Client: Which residue stands out at this site on the target, a bacterial glutaredoxin domain-containing protein?

Consultant: A phenylalanine on a strand whose backbone is available for pairing. Every structure and outcome here is computed, and none is measured experimentally.

Client: The target sequence is MLFFYHVYGSGKDPYCIECVRMLEPSGYEYALTFLDKSPELSKLVAKKYEVDKFPVVVECDINGKEQTIGGYEELKAALEYDDECKQCNKNKQ

The starting minibinder, 67 residues long, is DPLSRRDAYLLLSRAFGDRAEVEPDGNFIVFRLRGDDVDEVIEELPEFMEEHGIDVAIILYRRRSSQ

Predicted starting complex, target first:
Amino acid sequence: MLFFYHVYGSGKDPYCIECVRMLEPSGYEYALTFLDKSPELSKLVAKKYEVDKFPVVVECDINGKEQTIGGYEELKAALEYDDECKQCNKNKQ
Amino acid sequence: DPLSRRDAYLLLSRAFGDRAEVEPDGNFIVFRLRGDDVDEVIEELPEFMEEHGIDVAIILYRRRSSQ
């Protein structure tokens, strides 16, 4: 499945940094938008994805469909699950 | 007054251009990261933006790198 992750947050937030640290070795395409100097954009993002804290992680597919994953813990769980699926598919070959 | 998008782009390109491709994209400035400097850029960029009065939204982008 072709998709990418979009992380919204602050570079001063350790959880935002940790999201990127998990994504970098995963090989997935990702984007991180820094909202540190954009309080109005922060409010719009929080409202759009119906969240009350950052980081916010969104999975975006090639058709433009978005699915809000949640925050750091949800991304960690999603990446751990996907890694298990890759191993499972590999074993079926 | 915060810097213009063009002036912010030039400053960011000068400071980070050896570690990322820096390009303007609409209302954003996009950093295309290569991987081995990601942690450093992420930690330095917010301080650099504050120091120089940069308030343009930044997108850090990392292409899929599977091989």
């Amino acid at each position: 499945m072709l998709f990418f992750y979009h992380v919204y947050g602050s570079g001063k937030d350790p959880y935002c940094i940790e999201c990127v640290r998990m994504l970098e070795p995963s090989g997935y395409e990702y984007a991180l938008t820094f909202l540190d100097k954009s309080p109005e954009l922060s409010k719009l993002v929080a409202k759009k994805y119906e969240v009350d804290k950052f980081p916010v992680v969104v999975e975006c597919d090639i058709n433009g469909k978005e699915q809000t994953i949640g925050g750091y813990e949800e991304l960690k769980a999603a990446l751990e699950y996907d890694d298990e699926c890759k191993q499972c598919n590999k074993n079926k070959q | 007054d915060p810097l213009s998008r063009r002036d912010a782009y030039l400053l960011l390109s000068r400071a980070f251009g050896d570690r990322a491709e820096v390009e303007p994209d609409g209302n954003f400035i996009v950093f295309r990261l290569r991987g081995d400097d990601v942690d450093e850029v992420i930690e330095e960029l917010p301080e650099f933006m504050e120091e120089h009065g940069i308030d343009v939204a930044i997108i850090l982008y990392r292409r899929r790198s599977s091989q």

How do they meet?

Consultant: The binder's third strand pairs with target Y30, L32 and F34, the phenylalanine. Its second helix rests against target V20 and F34, and forms salt bridges with R21 and K12. Each design mutates the best binder so far, the parent.

Client: I can only budget for gains. Does P46L+I59V+R64L qualify?

Consultant: It doesn't; predicted binding is flat. On the helix, L46 adds target I17 to the proline's contacts, while V59 still touches target T33. In the tail, L64 trades a hydrogen bond to target F3 for packing on F4 and E29. Binder L45 and Y61 lose contacts, so gains and losses may cancel.

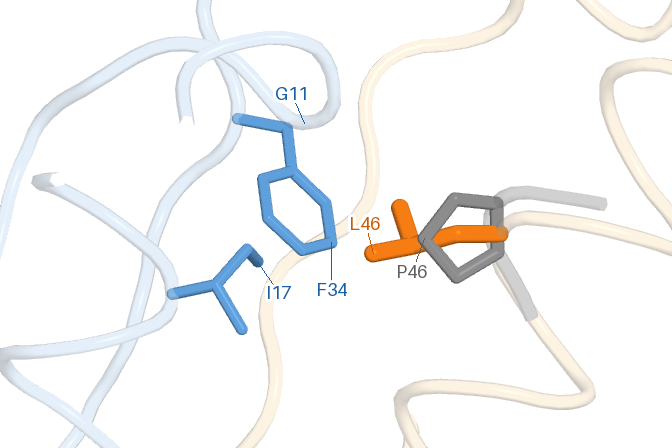
P46L near target G11, I17 and F34, with the old side chain gray, the new one orange and target residues blue. Dashes in these pictures mark polar contacts in a single prediction; some don't hold up in repeat predictions, and the text doesn't count them.

Client: How does V38L+R62I+R64Q compare with the parent?

Consultant: It falls short in predicted affinity, with no reliable pose. In the parent, binder V38 touches target E24 and R62 forms a salt bridge with it. Isoleucine cannot make that polar link, but no mutation can be blamed individually.

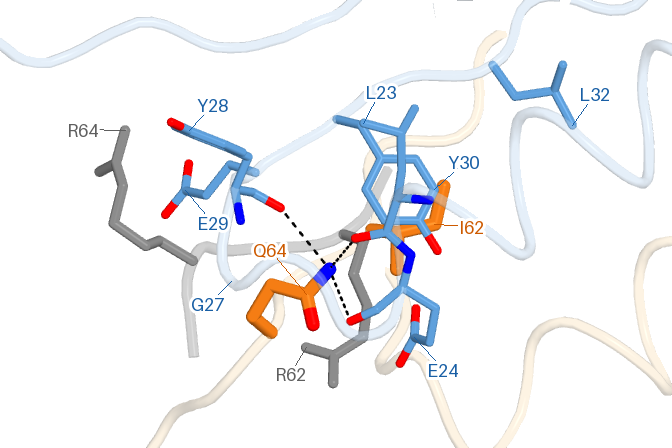
R62I and R64Q near target E24, Y28 and Y30.

Client: Does I42K improve affinity?

Consultant: No, predicted affinity drops sharply, and the model cannot place the binder confidently. Binder I42 sits on the helix against target V20. Burying a charge in that hydrophobic contact is probably costly.

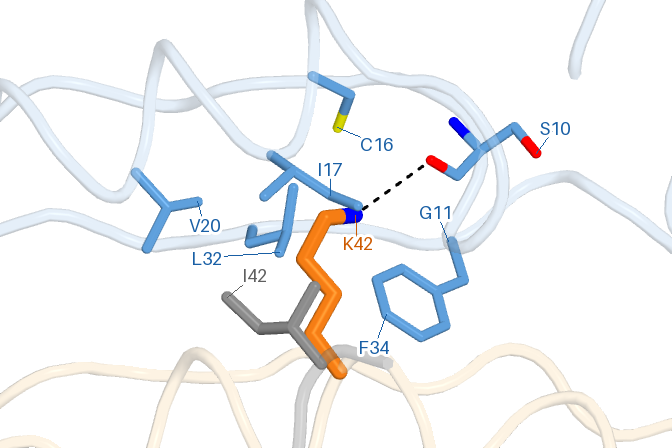
I42K near target I17, V20, L32 and F34.

Client: Does I54V reduce binding?

Consultant: No, predicted binding holds. Either loop residue only grazes target K37, so the missing methyl group seems unimportant.

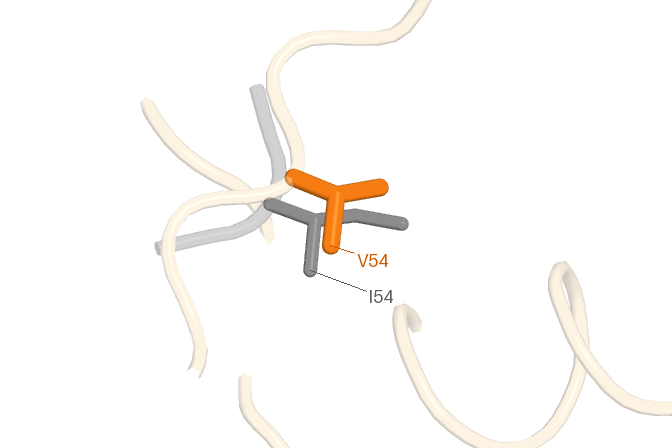
I54V, with no target residue close enough to draw.

Client: Suppose L33D is introduced. What happens?

Consultant: Binding is expected to weaken greatly, and no dependable pose emerges. Binder L33, on the second strand, hardly reaches target Y30, so direct contacts explain little. Aspartate may disrupt the binder's own hydrophobic core.

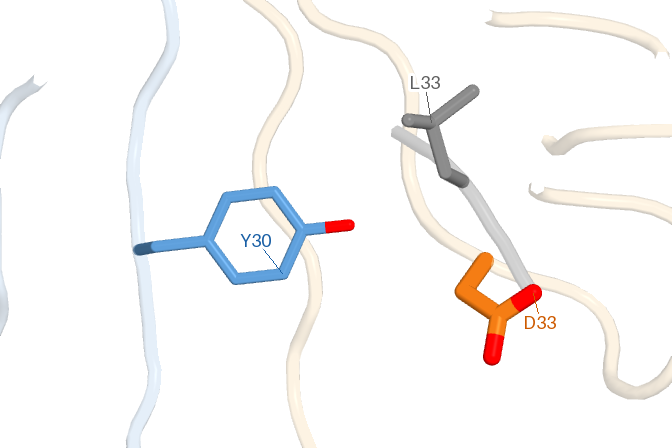
L33D near target Y30.

Client: What happens to affinity with L45I+Y61W+R62Y?

Consultant: Predicted affinity falls, and the pose is uncertain. In the parent, binder L45 touches target F34, Y61 hydrogen-bonds to target E29, and R62 pairs with target E24. Larger rings may crowd the strand, though the mutations' effects are inseparable here.

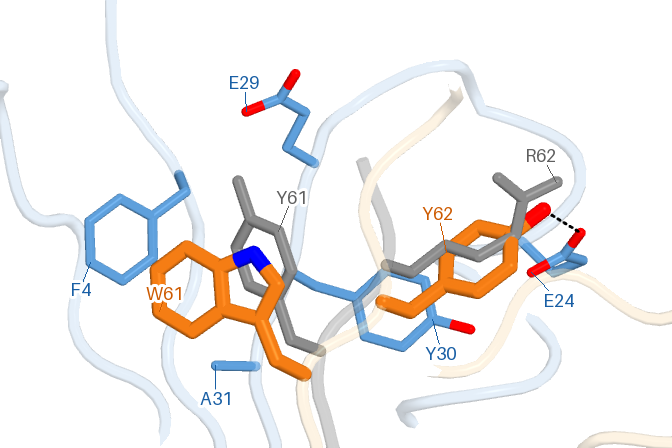
R62Y and Y61W near target E24, E29 and Y30.

Client: Does R64Q alone earn a place in my budget?

Consultant: It doesn't; computed binding is level. The tail residue leaves target F3 and hydrogen-bonds to the backbone of L23, E24 and Y28, while binder S65 loses its bond to target G27. The tail seems to swap one resting place for another.

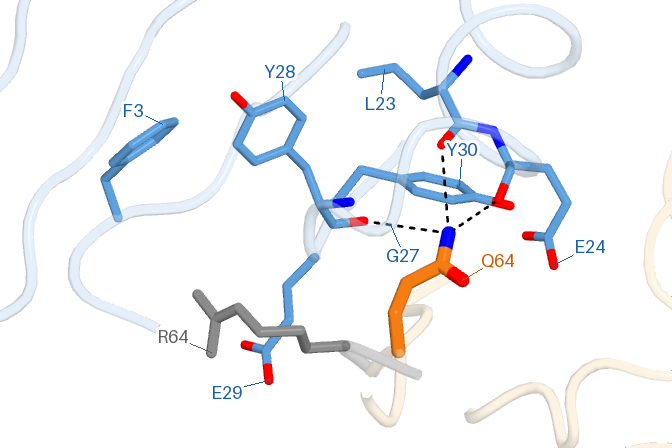
R64Q near target F3, L23, E24 and Y28.

Client: How does I58A measure up against the parent?

Consultant: It matches it closely in the prediction. Alanine keeps this strand position's backbone hydrogen bond to target F34, which needs no particular side chain. Binder D39 loses its salt bridge to target R21 without evident net cost.

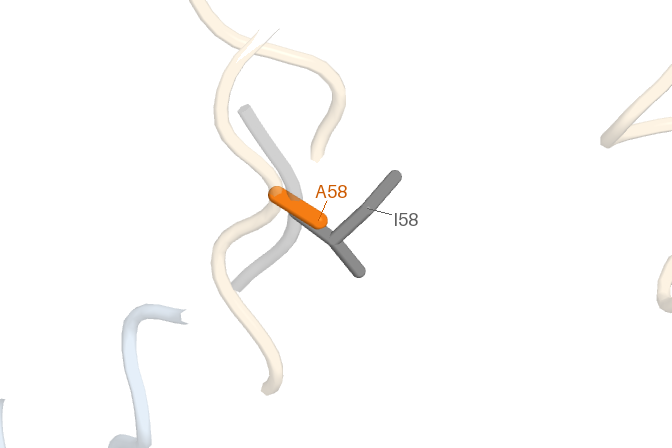
I58A, with no target residue near enough to show.

Client: Is F28W+I42L+I58F an improvement?

Consultant: No, predicted affinity drops, leaving no trustworthy pose. The parent's F28 touches target L41, I42 touches V20, and I58 pairs with F34. Extra bulk or altered branching could spoil the fit, but the culprit is unclear.

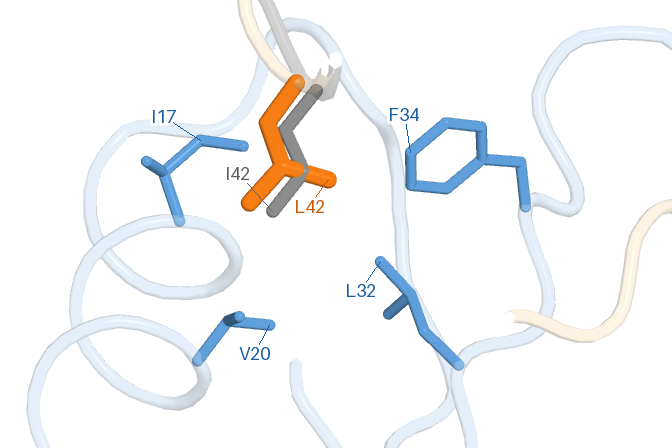
I42L near target V20, L32 and F34.

Client: Does Y61I reduce binding?

Consultant: No, it increases predicted binding, and this design becomes the parent. The tyrosine's hydrogen bond to target E29 goes, and isoleucine only brushes Y30 and A31. However, binder R63 now lies against E29, and R64 bonds to the backbone of target L23 and E24. Isoleucine favors strands and may also give the tail room to settle.

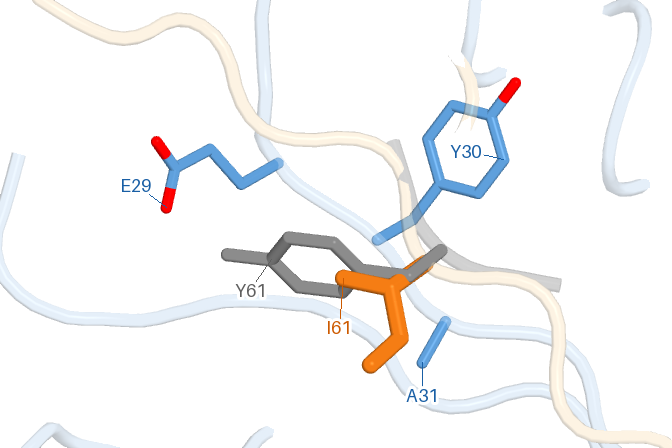
Y61I near target E29, Y30 and A31.

Client: Suppose L45A+I58E+L60F goes in next?

Consultant: Binding would probably weaken greatly, with no convincing pose. The parent's L45 and L60 lie against target F34, and I58 pairs with its backbone. A cavity, a charge and a larger ring arrive together around that hydrophobic patch, and any could be responsible.

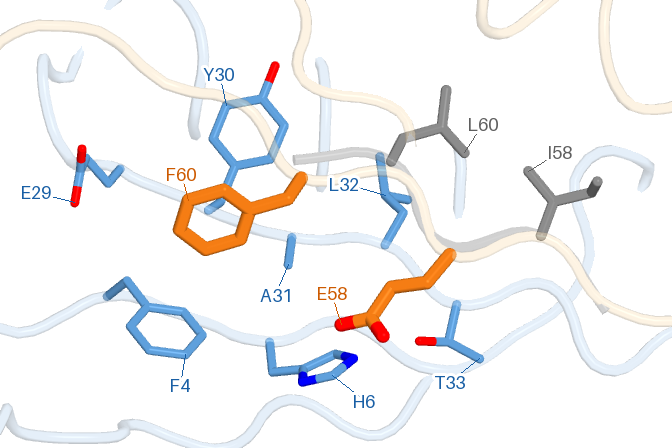
L60F and I58E near target A31, L32 and T33.

Client: What does R62W do to affinity?

Consultant: Predicted affinity falls steeply, and the binder's placement becomes uncertain. Binder R62 forms a salt bridge with target E24 and lies along Y30. A rigid, bulky indole probably cannot fit there while satisfying the glutamate.

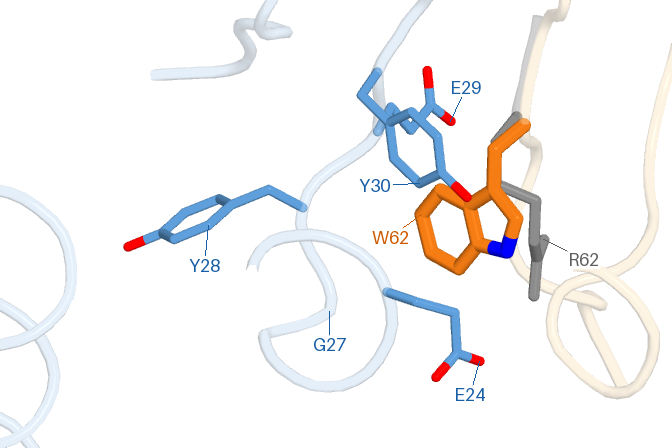
R62W near target E24 and Y30.

Client: Is I59Y a gain worth paying for?

Consultant: It isn't; predicted binding is flat. The ring keeps the strand's contact with target T33 and also reaches H6 and A31. Covering more surface here apparently adds little.

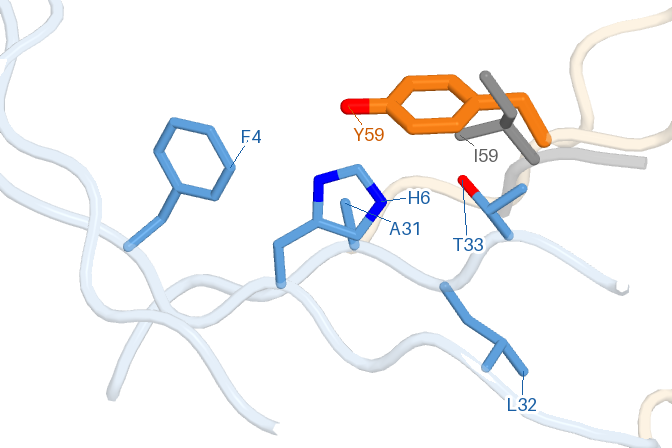
I59Y near target H6, A31 and T33.

Client: How does L45I+A57P+I59T compare?

Consultant: It outperforms the parent in predicted affinity and replaces it. Binder I45 keeps the contact with target F34, and I58 now leans on that ring too. P57 rests on target L41, which alanine scarcely reached, and may stiffen the loop before the strand. T59 hydrogen-bonds to target T33, where isoleucine only packed. The credit belongs to the set.

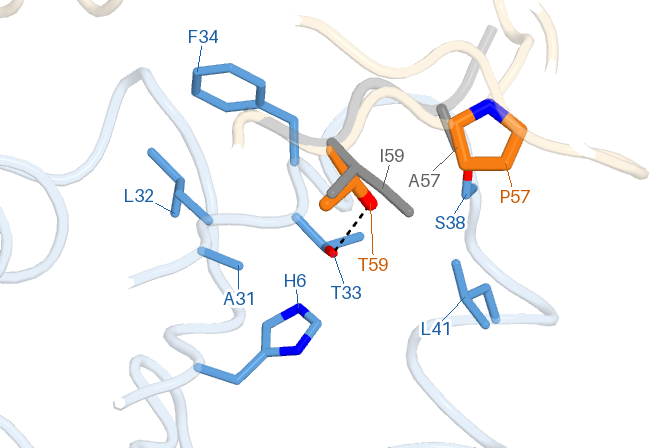
I59T and A57P near target T33, S38 and L41.

Client: Does F28V+I42L+R62Y improve affinity?

Consultant: No, predicted affinity drops sharply. Binder V28 loses the phenylalanine's contact with target L41, and L42 shifts from target L32 toward I17. Y62 keeps the backbone pairing with target Y30 but loses E24, and binder R64 loses packing too. These losses plausibly add up.

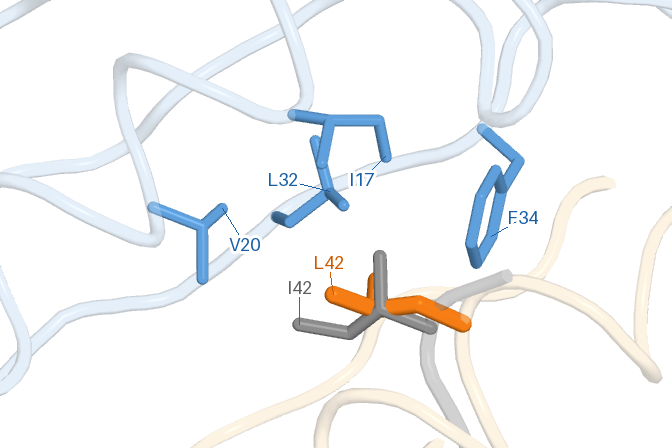
I42L near target I17, V20, L32 and F34.

Client: Does R62Q reduce binding?

Consultant: No, modelled binding holds. Glutamine replaces the salt bridge to target E24 with a hydrogen bond and keeps the Y30 contacts. Given the designs with isoleucine, tyrosine and tryptophan here, a slender, polar side chain seems to matter more than charge.

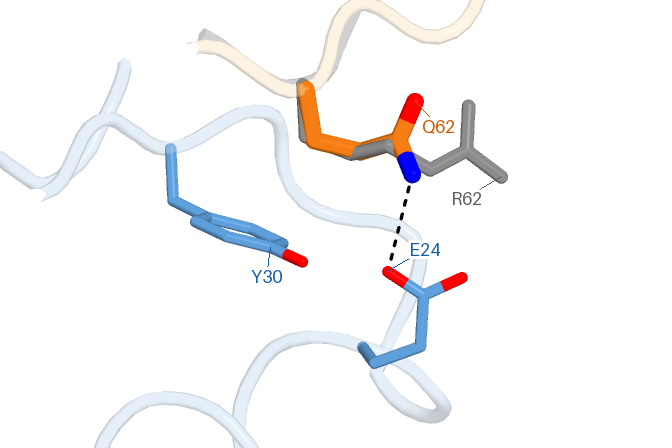
R62Q near target E24 and Y30.

Client: And if E50D is introduced?

Consultant: Little change is expected. The shorter acid on the helix keeps the salt bridge to target K12 and adds K37. Exposed ion pairs compete with water, which may explain the lack of gain.

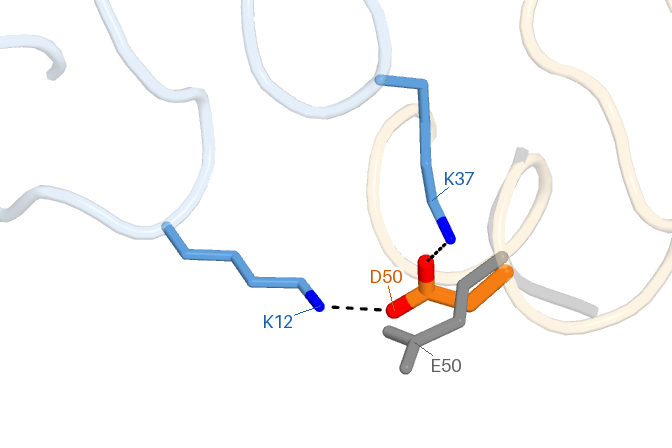
E50D near target K12 and K37.

Client: What happens to affinity with M49K?

Consultant: Predicted affinity rises, making this the parent. Methionine lies against target K37, whereas lysine hydrogen-bonds to the backbone of target D36. Binder P46 gains contact with target K12 and D36, and binder D55 bonds to target S38, although L60 loses side-chain packing. The amine probably helps anchor the helix to this loop.

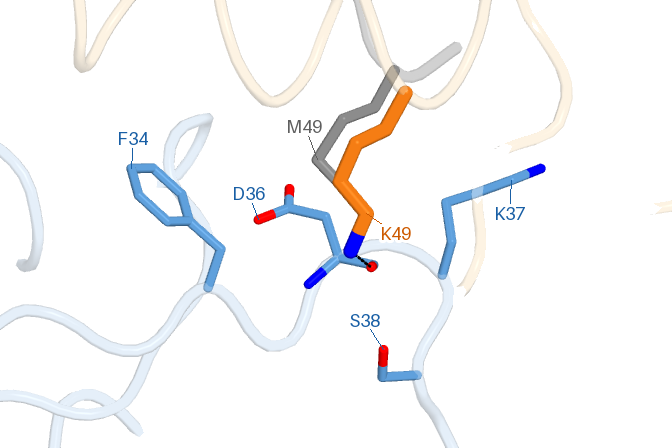
M49K near target D36, K37 and S38.

Client: Does D39E qualify for the budget?

Consultant: It doesn't; predicted binding is flat. The longer acid on the helix forms a salt bridge with target R21, which the parent's aspartate only skims. Again, an added ion pair brings no clear benefit.

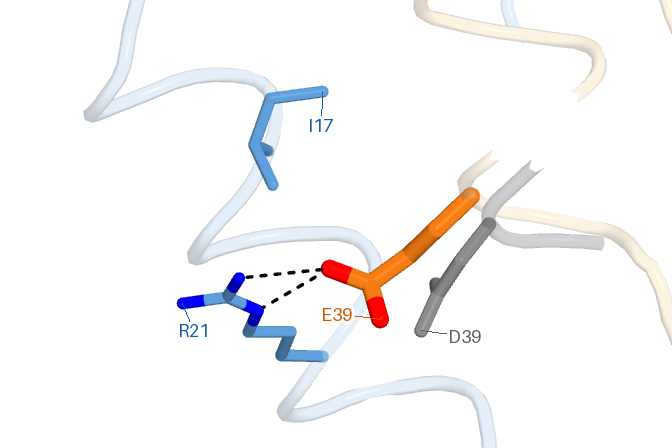
D39E near target I17 and R21.

Client: Which design is best overall?

Consultant: The one carrying L45I+M49K+A57P+I59T+Y61I, predicted to bind far better than the start, with a confidently modelled interface. Its sequence is DPLSRRDAYLLLSRAFGDRAEVEPDGNFIVFRLRGDDVDEVIEEIPEFKEEHGIDVPITLIRRRSSQ

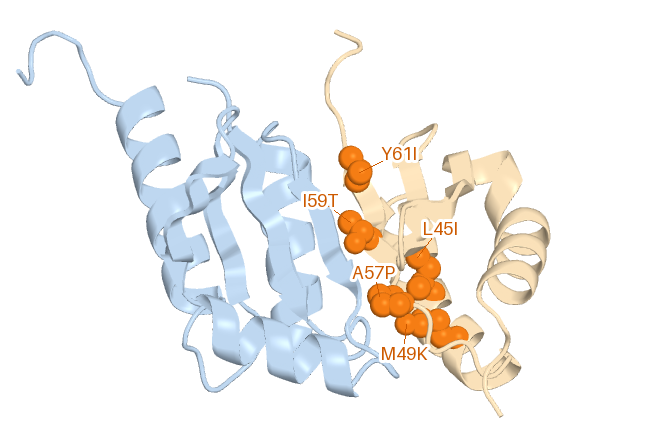
The final complex, with the target pale blue, the binder pale orange and side chains that differ from the start as orange spheres.

Client: So what does this target want from a binder?

Consultant: The predictions favor a strand whose positions 58, 60 and 62 pair with the backbone of target F34, L32 and Y30. Beside it, hydrophobic I42 and I45 on the binder cover the patch formed by target V20, L32 and F34, while F28 and P57 meet target L41.

At the edges, they favor lysine at binder 49 for the target's D36 backbone, and arginine or glutamine at 62 for target E24. Isoleucine is preferred to tyrosine at 61, with the tail's arginines settling around target E24 and E29. Threonine at 59 suits target T33, though its benefit is not isolated.

They argue against lysine at binder 42, aspartate at 33 and bulky rings at 62, and they show little reward for extra salt bridges at the rim.